The surface this binder covers is made mostly of loops and strands, with acidic side chains in one region and exposed aromatic and aliphatic ones in another. It belongs to the Obg domain of the GTPase Obg from Hahella chejuensis, and the binder is a helical miniprotein of 94 residues. Every structure and binding effect here is predicted by computation, not measured.

The target sequence is: MKFVDEATIYVEAGKGGNGCLSFRREKYVPKGGPDGGDGGDGGSVILEADESINTLIDYRYTRKFKAANGESGRGGNCTGASGADLVLKVPVGTTIIDTDIDEVLGDLVEVGQQIKVAQGGFHGLGNTRYKSSVNQAPRQTKPGQPGESRNIRLELKVL

The starting binder is: ALRRLRRRAVRAARRAARARGRSGGEAERLYEEIALRVLMQRYRELRRQGWTPEEIGEVYEDPRMQPVFIRAAERLARRIERRAERAARRRARQ

Structure prediction before any mutation:
């Protein structure tokens, strides 16, 4: 006899980090050029088949998951760190369904197989990108973009 | 840049329509219209934030972002289909 073990969860990828507004500060120089770096990309949400996991029961108690945001850019043309991906472990044999569009995203049928279920947001742009001959000290930046979010159903046939 | 984005949106819409068994000129044109609406909504939002067309191209040419665009178009298409199904059920009850 087979039973379907199942859970519905909400996953949200991280936002991209904002671009930085920054200018070089040098001793005895009144105005420095731009040095704001880009933000990092947001972290994605990934499902991974794990042989040590045999039930979806934990996903019935914790139903909302969010990956880390990307960090903002910094001065010195430093790109912000990408947000860490969030890896959710599920049993081998789990089927993933996007309930918003009623479509199967895939089956996790091999140990260690991964499916990305929410993509991290695109990074913002630092002011360094806007330096030009007519704008030697630009104040433009762009914000990071939201991560993807969606509801998914996890299904596992047991016994 | 915008022309390339439009072509990619049209191709993605055709794939999504065929994946749902919605082949045929009228069904594919509906999915194409939906995908272009999603593209233009997101394009306008980025333009309001001050992104240039070239910078917007970088977002949508990133291979990590193309599936997100496709899924957003599919969500809108599915909502339109569900609304049409509800409207048809209401008429049948009258």
């Amino acid at each position: 006899m087979k039973f379907v073990d199942e859970a519905t969860i909400y996953v949200e990828a991280g936002k991209g980090g904002n671009g930085c507004l920054s200018f070089r500060r040098e001793k005895y120089v009144p105005k420095g050029g731009p040095d704001g770096g880009d933000g990092g990309d947001g972290g994605s949400v990934i499902l991974e088949a794990d042989e040590s996991i045999n039930t979806l029961i934990d996903y019935r108690y914790t139903r909302k998951f969010k990956a880390a945001n990307g960090e903002s850019g910094r001065g010195g043309n430093c790109t912000g760190a990408s947000g860490a991906d969030l890896v959710l472990k599920v049993p081998v044999g789990t089927t993933i369904i996007d309930t918003d569009i009623d479509e199967v995203l895939g089956d996790l049928v091999e140990v260690g197989q991964q499916i990305k279920v929410a993509q991290g947001g695109f990074h913002g742009l630092g002011n360094t990108r806007y330096k030009s001959s007519v704008n030697q000290a630009p104040r433009q930046t762009k914000p990071g973009q939201p991560g993807e979010s969606r509801n998914i159903r996890l299904e596992l046939k047991v016994l | 840049a915008l022309r390339r984005l439009r072509r990619r949106a049209v191709r993605a819409a055709r794939r999504a329509a065929r994946a749902r068994g919605r082949s045929g000129g009228e069904a594919e044109r509906l999915y194409e219209e939906i995908a272009l609406r999603v593209l233009m909504q997101r394009y306008r939002e980025l333009r309001r934030q001050g992104w240039t067309p070239e910078e917007i191209g970088e977002v949508y040419e990133d291979p990590r972002m193309q599936p997100v665009f496709i899924r957003a178009a599919e969500r809108l298409a599915r909502r339109i289909e569900r609304r049409a199904e509800r409207a048809a059920r209401r008429r049948a009850r009258q």

Each mutant is built from, and compared with, the best design so far, called the template. Substitutions are always in the binder.

Is the Val68Pro mutant predicted to be a stronger binder than the template, or a weaker one?

Result: A far weaker one. Val68, in helix 4, rests against the target's Gln119 and Glu148, and with proline there the binder has no reliable placement. Proline lacks the backbone hydrogen that a helix needs, so it probably distorts this stretch. The template stays.

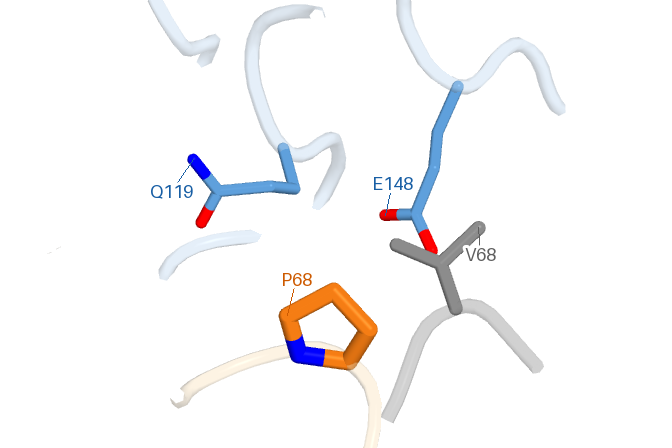
Val68Pro is shown with the old side chain in gray, the new one in orange, and the target's Gln119 and Glu148 in blue. Throughout, dashed lines are the polar contacts of just the one model drawn; the text follows the consensus of the predictions, so the two can differ.

Does predicted binding survive Arg20Val and Arg64Thr intact?

Result: No, it weakens sharply. Arg20 in helix 1 forms a salt bridge with the target's Glu103, while Arg64 in helix 4 pairs with the target's Asp41 and leans on Gln119. Short, neutral replacements cannot supply those charges, which may be why no convincing complex forms. Neither can be blamed alone, and both are dropped.

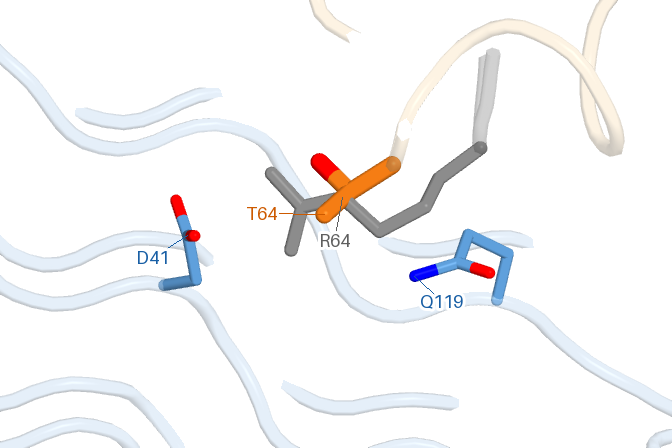
Arg64Thr appears beside the target's Asp41 and Gln119.

Would ordering Trp51Tyr with Val68Pro be expected to give us a better binder?

Result: No, a far worse one, with no dependable bound position. Trp51, in the loop between helices 2 and 3, lies against the target's Phe122, Leu125 and Lys142 in the template. Since Val68Pro is already so damaging alone, this discarded mutant tells us little about tyrosine.

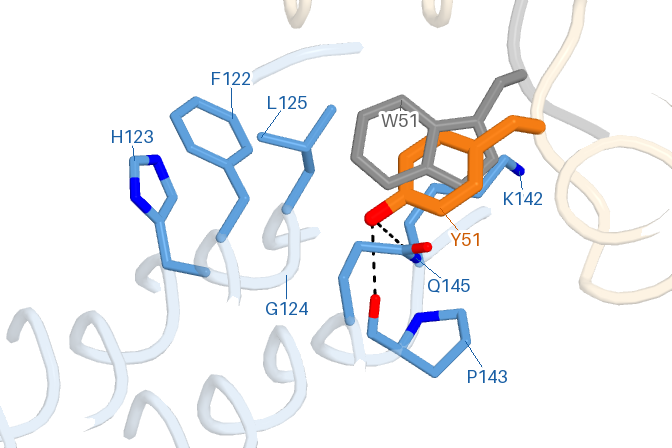
Trp51Tyr is drawn among target residues including Phe122, Leu125 and Lys142.

What do Gln66Arg and Pro67Gly do to binding?

Result: They strengthen predicted binding, and this mutant becomes the template. Neither helix 4 position holds a steady target contact before or after. Elsewhere, the binder's Arg75 gains a salt bridge to the target's Asp98, but its Arg78 and Arg82 lose theirs to Asp102, and its Asp62 approaches the like-charged Asp41. These mixed changes do not explain the gain, although removing proline may let the helix settle differently.

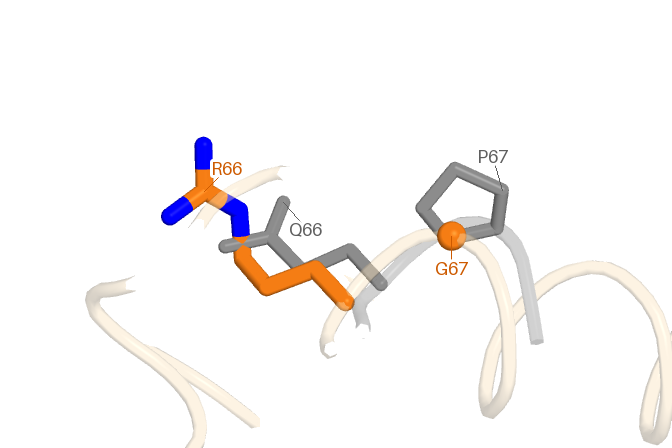
Gln66Arg and Pro67Gly are shown with no target residue near enough to draw.

Which better describes the mutant with Ala12Arg, Arg20Ala, Leu46Met and Trp51Tyr: stronger than the template, or weaker?

Result: Weaker, by prediction, so it is set aside. Position 12 in helix 1 makes no lasting contact either way, and position 46 in helix 2 stays against the target's Gln145. Ala20 gives up the salt bridge to the target's Glu103. Tyr51 keeps the target's Lys142 and hydrogen-bonds to Gln145 and the Pro143 backbone, but leaves Phe122 and Leu125. The lost charge pair or the lost hydrophobic cover could be responsible.

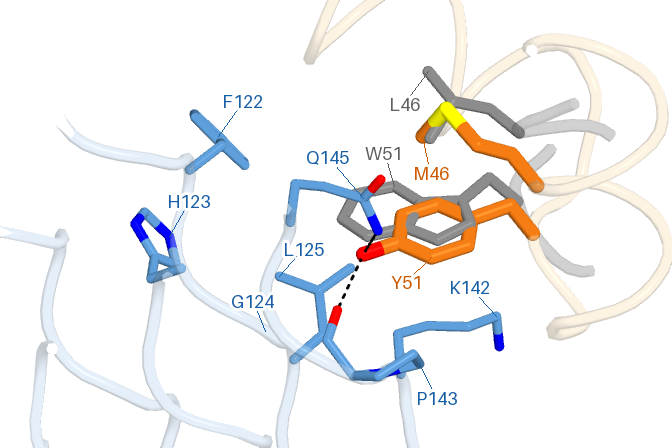
Trp51Tyr and Leu46Met appear with target residues including Phe122, Lys142, Pro143 and Gln145.

Does binding come through Arg48Glu, Trp51Tyr, Met65Arg and Phe69Tyr intact?

Result: No, predicted binding falls steeply, and no credible complex emerges. In the template, which we keep, Arg48 in helix 2 and Phe69 in helix 4 have no steady target partner, whereas Met65 in helix 4 touches the target's Gln119 and Phe122. Placing a charge there while shrinking Trp51 plausibly spoils the packing around Phe122, though no single cause is isolated.

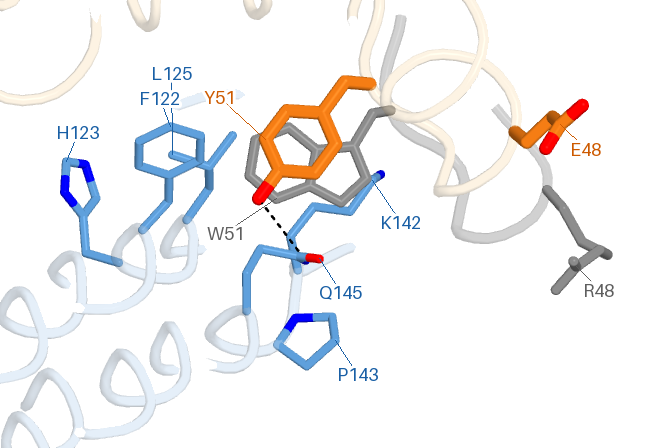
Trp51Tyr and Arg48Glu are shown with target residues including Phe122, Leu125 and Lys142.

Would ordering Leu46Met, Arg64Leu, Met65Arg and Arg71Pro together improve on what we have?

Result: No, the predicted binder is far worse and cannot be placed with confidence. The substitutions alter the residues touching the target's Gln145 and Phe122, and remove the arginines that pair with its Asp41 and Glu148. Proline also lands within helix 4. Lost charge pairing and a distorted helix are both reasonable suspects, and nothing is carried forward.

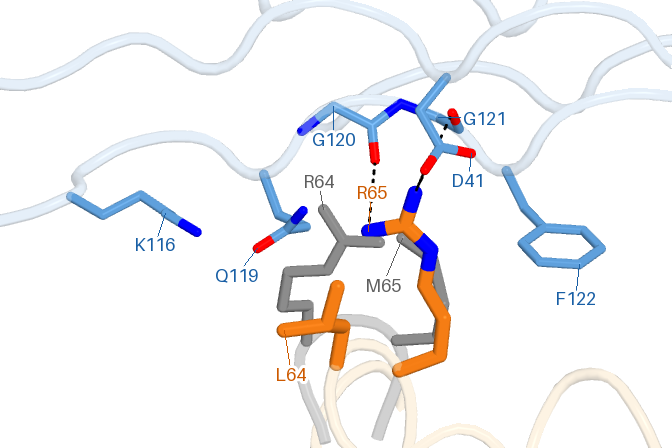
Met65Arg and Arg64Leu are drawn near target residues including Asp41, Gln119 and Phe122.

What does Pro53Val do to binding?

Result: It weakens modelled binding, so the template stands. Neither side chain at this helix 3 position steadily touches the target. Elsewhere the binder gains contacts with the target's Ile101 backbone and Pro143, while the binder's Glu55 leaves Leu125 and its Arg75 loses Asp98. The effect seems indirect, and the contacts give no clear cause.

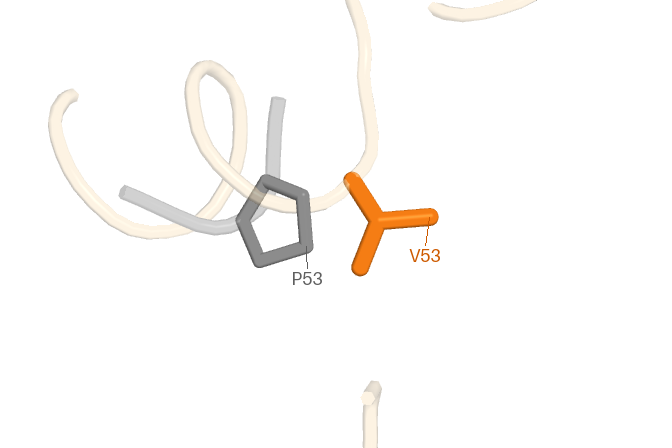
Pro53Val is shown with no target residue within drawing range.

Is the Arg75Leu mutant a stronger binder than the template, or a weaker one?

Result: A weaker one, as computed, and it is not kept. From helix 4, Arg75 forms salt bridges with the target's Asp98 and Asp100 and lies along Ile101. Leucine retains only the Ile101 contact, and farther away the binder's Glu55 loses its bridge to the target's Lys142. Nearby binder arginines pick up contacts, but apparently these cannot replace a positive charge facing this acidic patch.

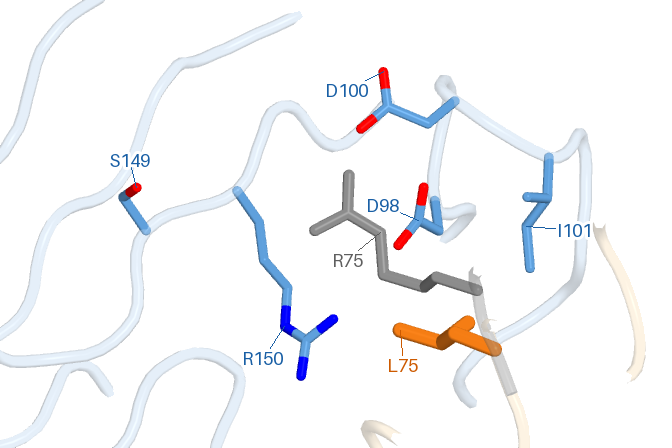
Arg75Leu appears with target residues including Asp98, Asp100 and Ile101.

Does binding survive Glu58Tyr intact?

Result: Yes, predicted binding is about the same. Glu58 in helix 3 only grazes the target's Arg129, whereas tyrosine nestles against Phe122 and Arg129 and hydrogen-bonds to His123 and Arg129. Meanwhile the binder's Arg20 loses its salt bridge to the target's Glu103, and its Glu74 nears that same acid. Gains and losses may cancel, and the template keeps Glu58.

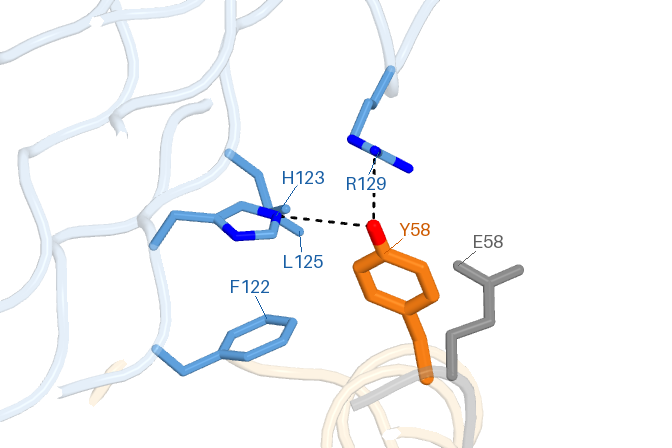
Glu58Tyr is drawn with the target's Phe122, His123, Leu125 and Arg129.

Would ordering Leu46Met alone give us a better binder?

Result: Yes, a better one by prediction, and it becomes the template. Like leucine, methionine sits against the target's Gln145. The binder's Gln49 now meets the target's Pro143, and its Arg75 and Arg82 gain salt bridges to Glu148 and Asp102, respectively. The longer, more flexible side chain may let the whole binder seat better, a benefit that its companions probably mask in the earlier mutants.

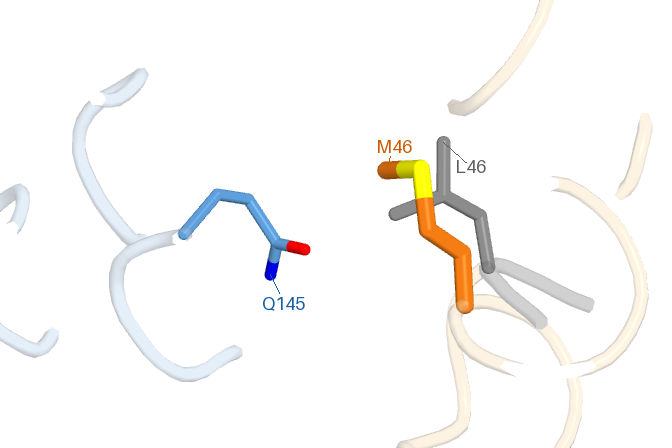
Leu46Met is shown beside the target's Gln145.

What do Arg42Ile, Pro53Val, Ala77Leu and Arg91Ala do to binding?

Result: Together they strengthen predicted binding, and all four enter the template. Arg42 in helix 2 hydrogen-bonds to the target's Gln145 and touches Pro146, while isoleucine makes no steady contact. Position 53 and the helix 4 positions 77 and 91 have none before or after, so contacts do not explain the gain. Because Pro53Val alone hurts an earlier template, it may be outweighed here or behave differently in this setting.

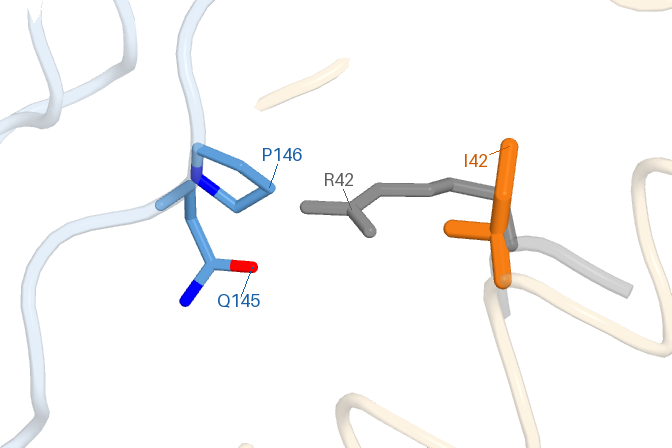
Arg42Ile appears with the target's Gln145 and Pro146.

Which better describes the mutant with Arg20Tyr and Val59Met: a stronger binder, or a weaker one?

Result: A much weaker one in the prediction, without a trustworthy binding position, so neither substitution is kept. Tyrosine removes the charge that pairs with the target's Glu103, and methionine may crowd the spot where Val59, in helix 3, meets the target's Phe122. Their effects cannot be separated.

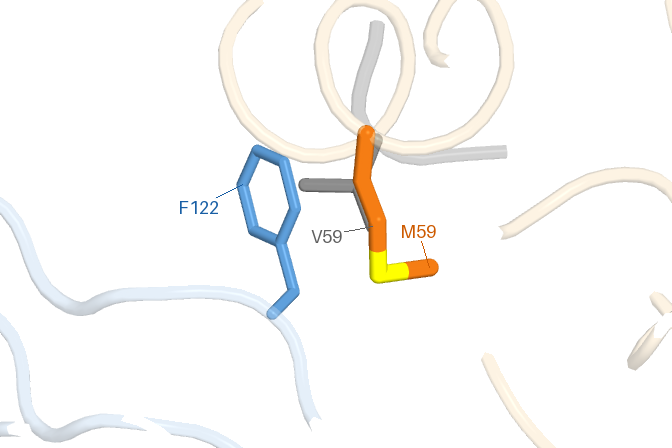
Val59Met is drawn next to the target's Phe122.

Does binding survive Trp51Gln intact?

Result: No, predicted binding weakens greatly, and the template stays. Trp51 spans the target's Phe122, Leu125, Lys142 and Gln145, and with glutamine the binder's placement becomes uncertain. This mutant isolates position 51, and it suggests that a smaller polar side chain cannot replace the broad indole ring.

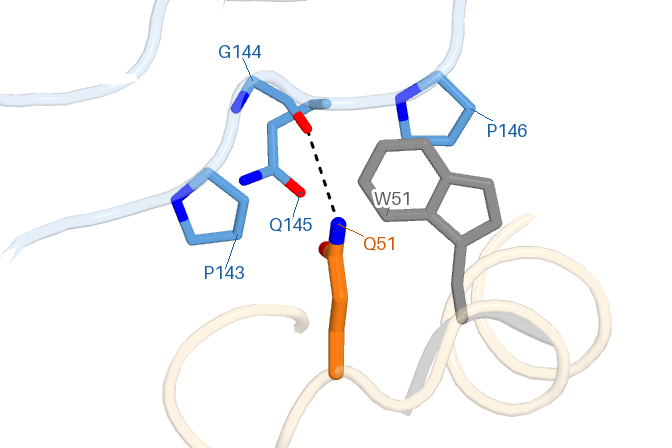
Trp51Gln is shown with the template overlaid on the mutant's pose, near the target's Pro143, Gly144, Gln145 and Pro146.

The best design overall carries Arg42Ile, Leu46Met, Pro53Val, Gln66Arg, Pro67Gly, Ala77Leu and Arg91Ala. It is predicted to bind far better than the starting design, with moderate confidence in its interface.

Its sequence is: ALRRLRRRAVRAARRAARARGRSGGEAERLYEEIALRVLMQIYREMRRQGWTVEEIGEVYEDPRMRGVFIRAAERLLRRIERRAERAARRAARQ

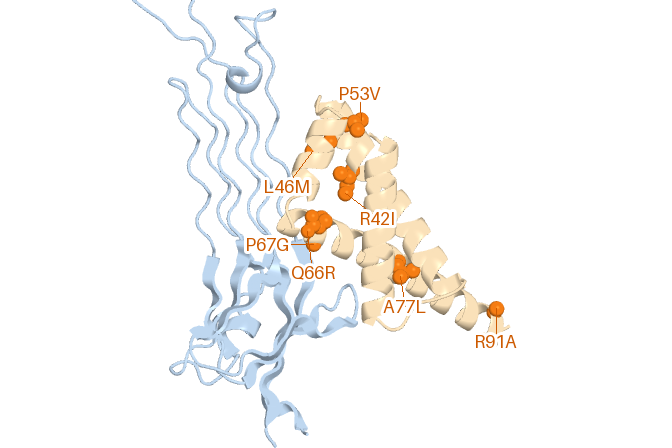
The final complex has the target in pale blue and the binder in pale orange, with side chains that differ from the start as orange spheres.

So what does this target want from a binder? The predictions favor tryptophan at binder position 51, covering the target's Phe122, Leu125 and Lys142, with the binder's hydrophobic Val59 and Met65 also against Phe122. They favor methionine over leucine at position 46, facing the target's Gln145, and arginine over leucine at position 75, facing its Asp100. The best design also keeps binder arginines at 20, 64 and 71 opposite the target's Glu103, Asp41 and Glu148, although these are tested only in combined substitutions.

The predictions argue against proline at position 68, and possibly 71, against shrinking Trp51, and against stripping positive charge from positions facing the target's acids. Extra contacts, as with Glu58Tyr, need not improve predicted binding, while positions away from the interface can matter and are worth testing.